User: A tryptophan sits in one of the target's loops, with more aromatic side chains nearby. The target is very short patch repair endonuclease from Pseudomonadota, a DNA repair enzyme.

Target sequence: MPDTLSPEQRSARMALIRHKNTKPEHTVRRILHKLGYRFRLHANLPGKPDIVFSKRRMVIFVHGCFWHSHAAPSCTKARIPKSNQAYWVPKLRRNTERDMNNITQLESEGWQVMTVWECQLQQPDLAERLRVFLGPQRL

Starting minibinder: MSKYAEDEEDEEDYQFLKKLERKAKKEYKKKYGKGSKKGYERFYDENSDEYAKEFEQWKKKKKQ

Folding the sequences together gives this model.
Amino acid sequence: MPDTLSPEQRSARMALIRHKNTKPEHTVRRILHKLGYRFRLHANLPGKPDIVFSKRRMVIFVHGCFWHSHAAPSCTKARIPKSNQAYWVPKLRRNTERDMNNITQLESEGWQVMTVWECQLQQPDLAERLRVFLGPQRL
Amino acid sequence: MSKYAEDEEDEEDYQFLKKLERKAKKEYKKKYGKGSKKGYERFYDENSDEYAKEFEQWKKKKKQ
């Protein structure tokens, strides 16, 4: 059956859907569901991790490369614009310090922490890296 | 992630900054043609006070 939406309506709807459905954490959650893992999305933990495995005490953060200052040579998404460095540099430094403090706190409480970066979402080995970190789906 | 650390304001600020960079790139191309990456960066830096003022004015308006 043909789609009843106009081309303009379909384009606007698709843009909204893509925005909601392409958020980095949603991509990782979909992969984990497909792999058969069960997890929670809400826990009162340092940094409010995007994905929580309470029983195995593991958490996954899904970070935007710009906002969390991904310091990998292969990452081009973390560039700080020169025009407003006085605005951005203190803000991004505060985020990095908060990230470090959250990870340190989590690890001191017995949690294992993995970070998935925005630029890594399309890498073909992401599912395997998740599997290696997490181990068997059920213990 | 479009929203970082529960702060939608940061995402809005980032999007407005990207808008300013696109505007500046168009202005550079209009003045100098295709140009170069280094030429664009110098142009942007030379006008950075203007863009910083526009950003701050936008932020004030948004809070009101």

How do they meet?

Advisor: The binder's opening loop and first helix lie against that tryptophan, target W67, and the helix also touches F66, Y87 and W88. Its second helix runs past target R79, K82, S83 and Y87. All structures and outcomes here are computed, with no experimental test. Each step is compared with the reference, the best design so far. Substitutions are always in the binder.

User: Binder K59, in the second helix, rests against target Y87. Does K59->R weaken predicted binding?

Advisor: No, it is about unchanged, though arginine's placement is uncertain. The starting design stays the reference.

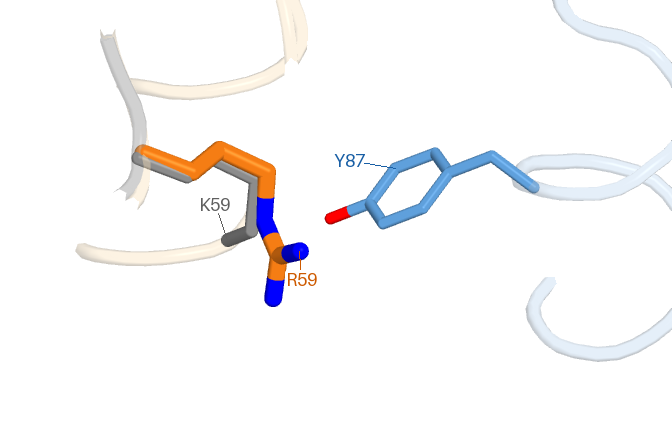
K59->R beside target Y87, with the old side chain gray, the new one orange and target residues blue. In every panel, a dashed line is a polar contact in that particular model; the text goes by what most predictions agree on, which may be fewer bonds.

User: In the first helix, D10 touches target W67 and forms a salt bridge with K91, while E11 grazes W67. Is D10->E/E11->F predicted to bind tighter or looser?

Advisor: Neither, so the reference stands. E10 only brushes target W67, W88 and K91, while F11 meets target I17. A lost salt bridge and a new hydrophobic contact may cancel.

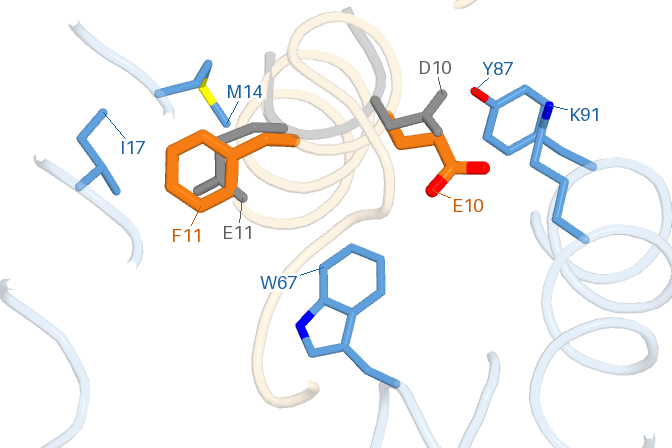
D10->E/E11->F near target I17, W67 and K91.

User: Further along, D13 hydrogen-bonds to target Y87 and touches W88, and Y14 lies on F66 and W67. What does D10->N/D13->N/Y14->T do to predicted affinity?

Advisor: It lowers it, and no reliable pose emerges. Removing the charge facing target K91 or the ring facing its aromatics could be responsible.

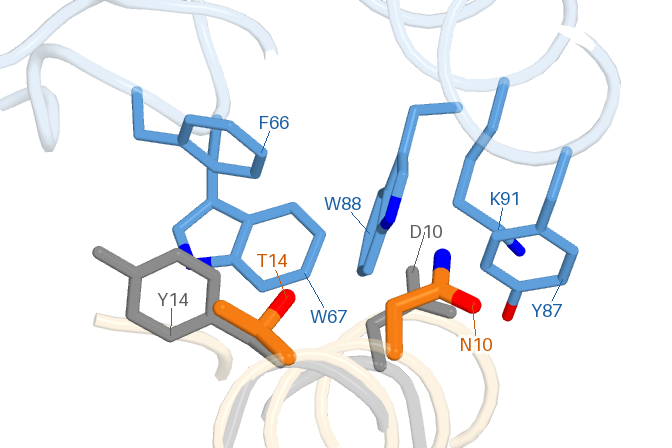
D10->N/Y14->T near target F66, W67 and K91.

User: In the second helix, E41 pairs with target R79 and S48 touches S83. Claim: E41->F/S48->A leaves predicted binding about equal. True or false?

Advisor: False; it is predicted to bind better and becomes the reference. F41 lies against target T76 and R79, hydrogen-bonding to R79 through backbone. A48 keeps the S83 contact, and binder D45 gains a hydrogen bond to target K82's backbone. The ring may bury more surface, and alanine favors helices, but neither is isolated.

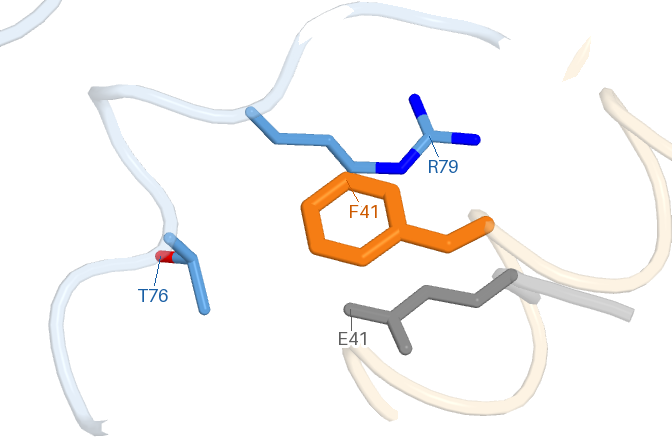
E41->F beside target T76 and R79.

User: Loop residue A5 touches target W67, and first-helix E21 now pairs with R79. Does A5->F/E21->K weaken predicted binding?

Advisor: Yes, and the pose is uncertain. Lysine may repel target R79, or phenylalanine may crowd W67.

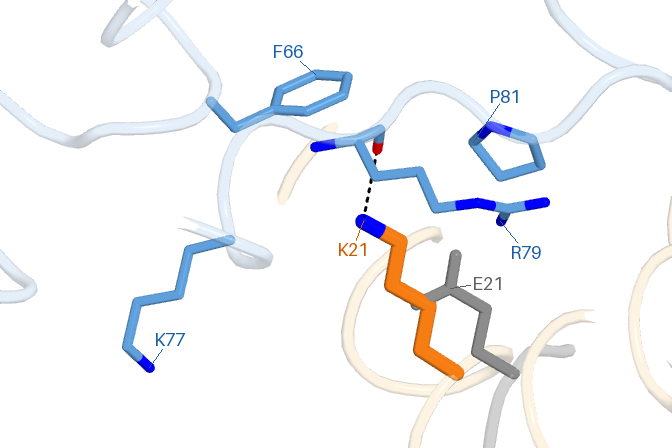
E21->K near target R79 and P81.

User: First-helix E8 has no lasting contact, and second-helix F55 rests on target Y87. Is E8->K/F55->Y tighter or looser in the model?

Advisor: Much looser, with no dependable pose. The added hydroxyl may fit poorly, or the charge reversal may disfavor a site bearing several basic residues.

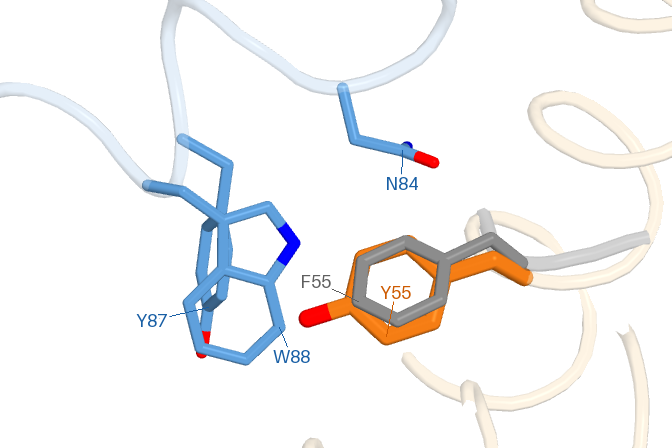
F55->Y near target N84, Y87 and W88.

User: E11 still only grazes target W67. What does E11->Y do to predicted affinity?

Advisor: It raises it, giving a new reference. Y11 hydrogen-bonds to target N21, and binder L17 gains contact with target N84. Tyrosine's reach and polar tip plausibly suit this spot.

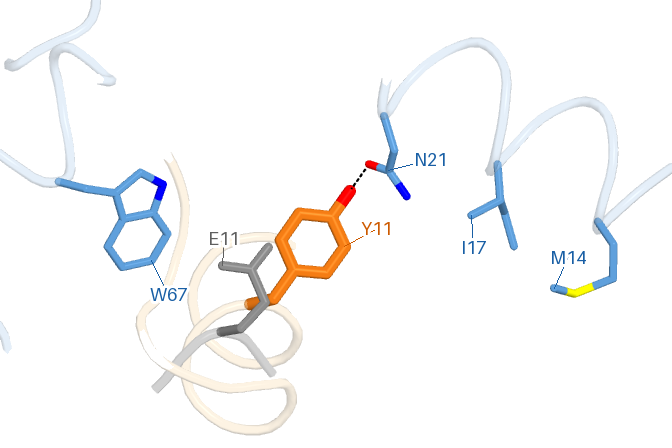
E11->Y near target I17, N21 and W67.

User: Loop residue Y4 skims target N21, K23 and W67, and second-helix Y44 touches P81. Claim: Y4->N/Y44->L binds about equally in the model.

Advisor: False; predicted binding is far worse, and the pose is unresolved. Two rings go at once, so the loss cannot be assigned to either.

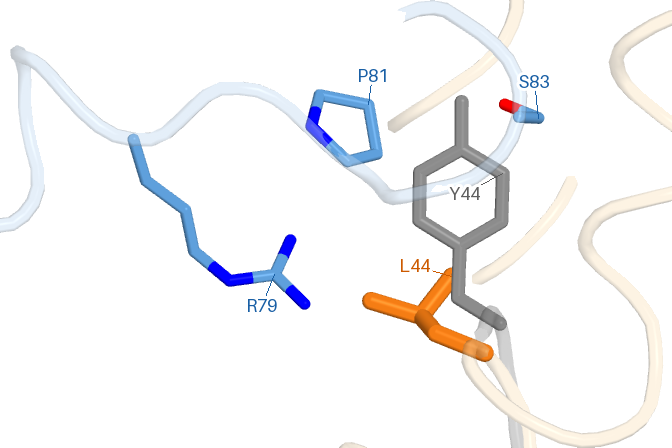
Y44->L near target R79, P81 and S83.

User: Loop residue E6 has no steady partner, and second-helix A52 touches target S83. Does E6->D/A52->E weaken predicted binding?

Advisor: Yes. D6 forms salt bridges with target R94 and R98, and E52 reaches N84, but binder L17 loses target N84 and binder K59 loses Y87. The larger glutamate may disturb neighboring packing.

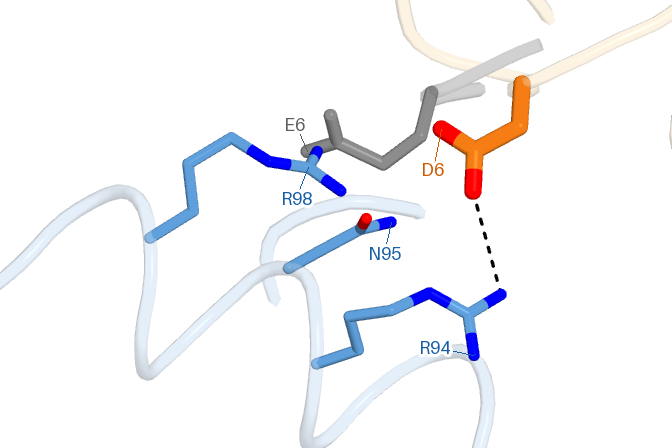
E6->D near target R94, N95 and R98.

User: D13 hydrogen-bonds to target Y87, E21 now skims P81, and Y44 rests on P81. Is D13->M/E21->Q/Y44->E predicted to be tighter or looser?

Advisor: Tighter, and it becomes the reference. M13 lies on target Y87 and W88 without the hydrogen bond, Q21 settles against P81, and E44 pairs with R79. That charge pairing may help, though the substitutions cannot be separated.

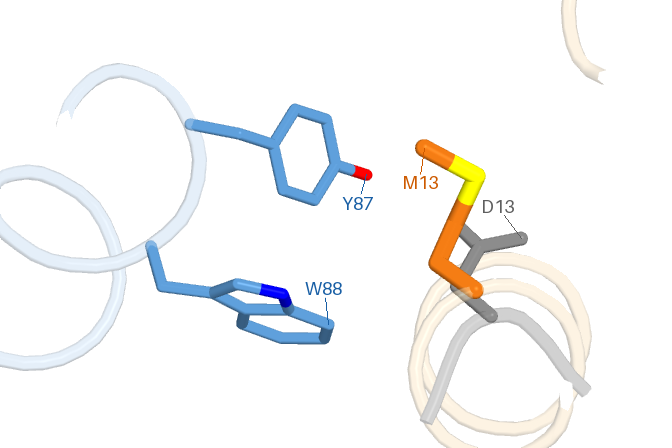
D13->M beside target Y87 and W88.

User: E6 now pairs with target R98, and M13 lies on Y87 and W88. What does E6->P/M13->D do to predicted affinity?

Advisor: It raises it, and both carry forward. P6 meets target W67, and the restored D13 regains its Y87 hydrogen bond. Binder Y4, L17 and E44 add contacts with target G64, W88 and P81 respectively, while binder S2 and K3 release H68 and E25. Proline may stiffen the loop against the tryptophan. Methionine evidently is not needed to keep the previous gain.

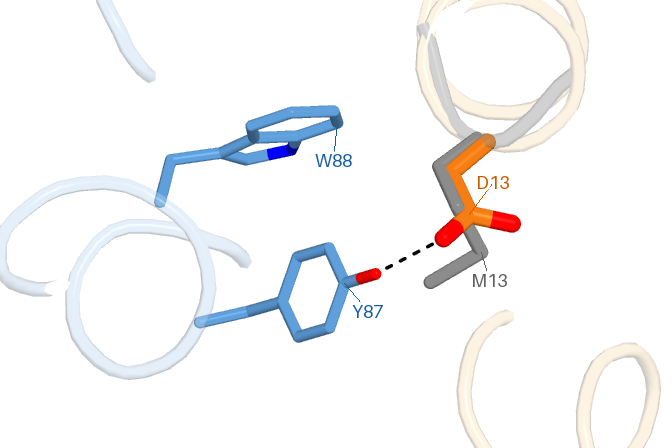
M13->D beside target Y87 and W88.

User: First-helix L17 nestles among target F66, P81, N84 and W88, and K59 now hydrogen-bonds to Y87. Claim: L17->M/K59->R leaves predicted binding about equal.

Advisor: True, so the reference stays. M17 keeps the same partners, suggesting this pocket accepts either hydrophobic chain. R59 touches target Y87 without the hydrogen bond, and binder K37 reaches target T76.

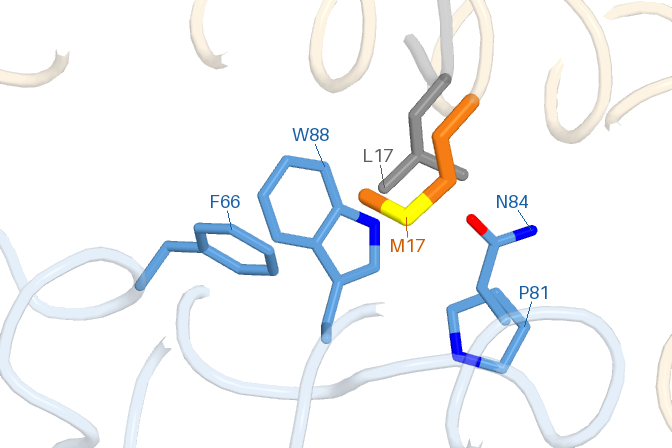
L17->M among target F66, P81, N84 and W88.

User: D13 and K59 both hydrogen-bond to target Y87, and second-helix Y51 brushes S83. Does D13->L/Y51->T/K59->V weaken predicted binding?

Advisor: Yes, greatly, leaving no trustworthy pose. Earlier variants tolerate losing either hydrogen bond, so losing both may matter, as may placing threonine and valine, both poor helix formers, in the second helix.

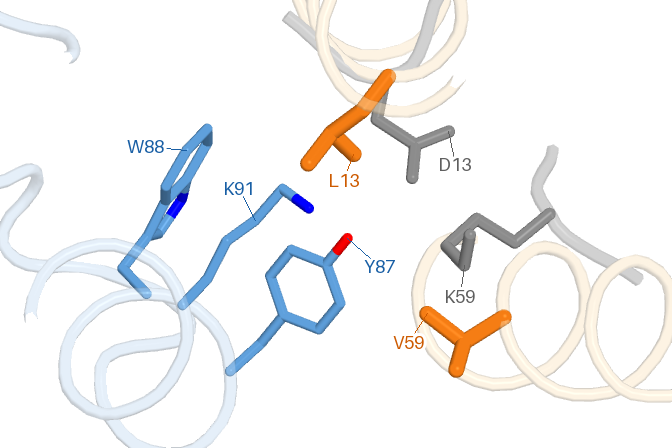
D13->L/K59->V near target Y87, W88 and K91.

User: Neither loop residue D7 nor second-helix Y40 holds a steady target contact. Is D7->T/Y40->E tighter or looser in the model?

Advisor: Much looser, with an uncertain pose. Interface contacts do not explain this; these residues may support the binder's own fold.

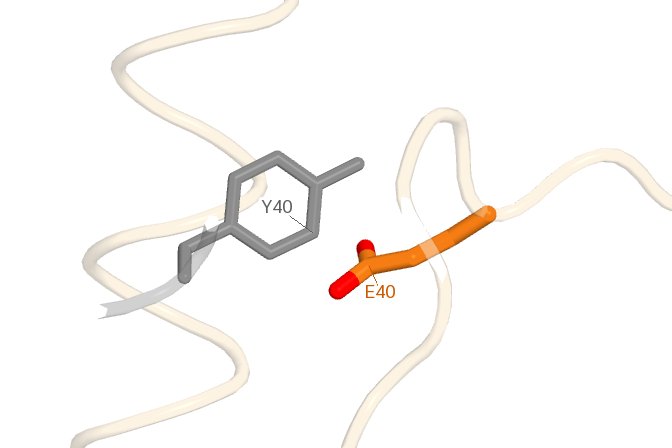
Y40->E, with no target residue close enough to draw.

User: F41 lies on target T76 and R79, while D45 pairs with R79 and hydrogen-bonds to K82's backbone. What does F41->K/D45->K do to predicted affinity?

Advisor: It lowers it sharply, and no convincing pose remains. The lysines remove a ring and an acid while probably repelling target R79 and K82.

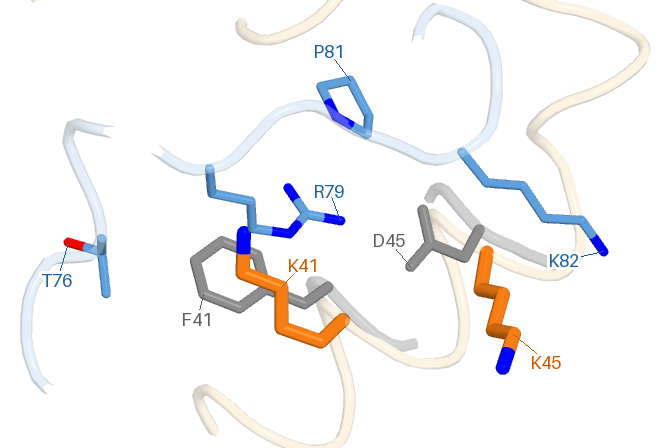
F41->K/D45->K near target T76, R79 and K82.

User: Y11 now only grazes target W67, Y14 lies on F66, W67 and W88, and Y51 brushes S83. Claim: Y11->V/Y14->P/Y51->S leaves predicted binding about equal.

Advisor: False; it is far worse in the model, with no settled pose. Proline is a likely culprit, removing aromatic packing and disrupting the helix, but the other tyrosines go too.

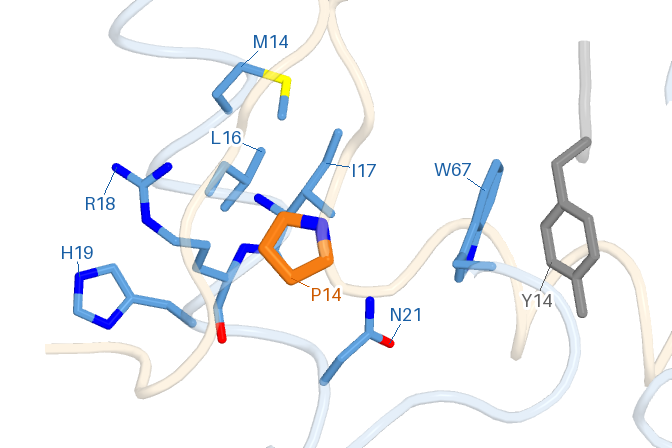
Y14->P near target I17, N21 and W67.

User: Loop residue K3 pairs with target D50, E8 has no stable partner, and Y51 brushes S83. Does K3->F/E8->V/Y51->Q weaken predicted binding?

Advisor: Yes, and the binder shifts. F3 meets target P24, V62, H63, G64 and E118, V8 meets R13 and M14, and Q51 hydrogen-bonds to S83. These additions may not repay the lost salt bridge and binder Y4's lost contact with target G64.

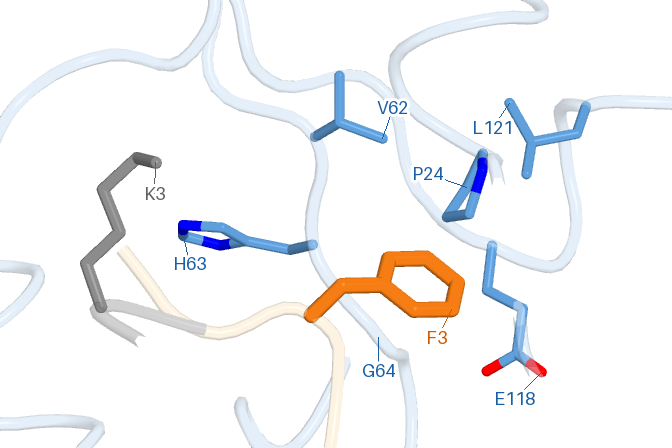
K3->F near target P24, V62, H63 and G64.

User: P6 rests on target W67, and Q21 on P81. Is P6->F/Q21->W predicted to be tighter or looser?

Advisor: Much looser. F6 lies against target K91 and N95 instead of W67, while W21 stays on P81. Losing proline's shape or adding bulk could be the cause.

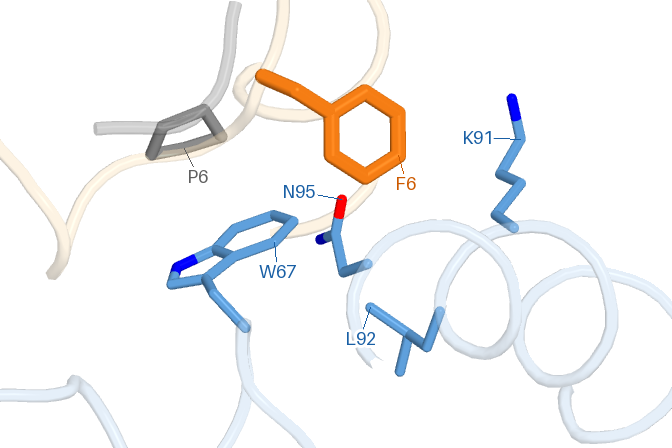
P6->F near target W67, K91 and N95.

User: Which design comes out best, and what does this target want?

Advisor: The reference formed by E6->P/M13->D, predicted to bind far better than the start, with a confidently modelled interface. Overall it carries E6->P/E11->Y/E21->Q/E41->F/Y44->E/S48->A.

Final sequence: MSKYAPDEEDYEDYQFLKKLQRKAKKEYKKKYGKGSKKGYFRFEDENADEYAKEFEQWKKKKKQ

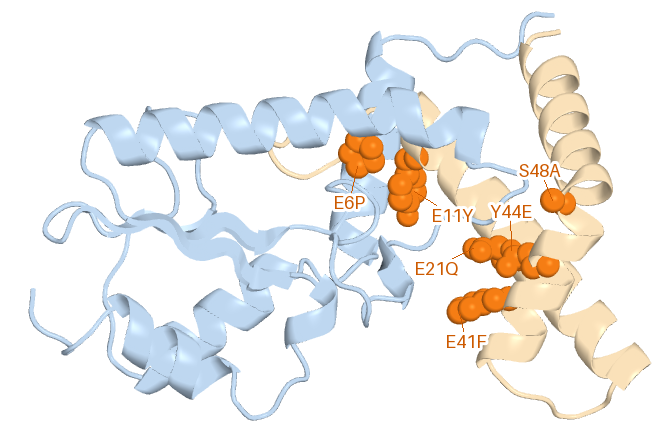
The final complex, target pale blue and binder pale orange, with side chains that differ from the start as orange spheres.

The predictions favor covering target F66, W67 and W88 with binder P6, Y14 and leucine or methionine at 17. Tyrosine beats glutamate at 11, although its hydrogen bond does not persist. Target Y87 is held by binder D13, F55 and lysine or arginine at 59.

They also favor matched charges: binder D10 opposite target K91, binder K3 opposite target D50, and binder E44 and D45 opposite target R79. Binder F41 covers target T76 and R79, with small alanines at 48 and 52 facing target S83.

Since most substitutions come in groups, the cautions are tentative: avoid lysines facing target R79, proline within the first helix, large rings at binder 6 and 21 together, and casual replacement of binder tyrosines that make little target contact.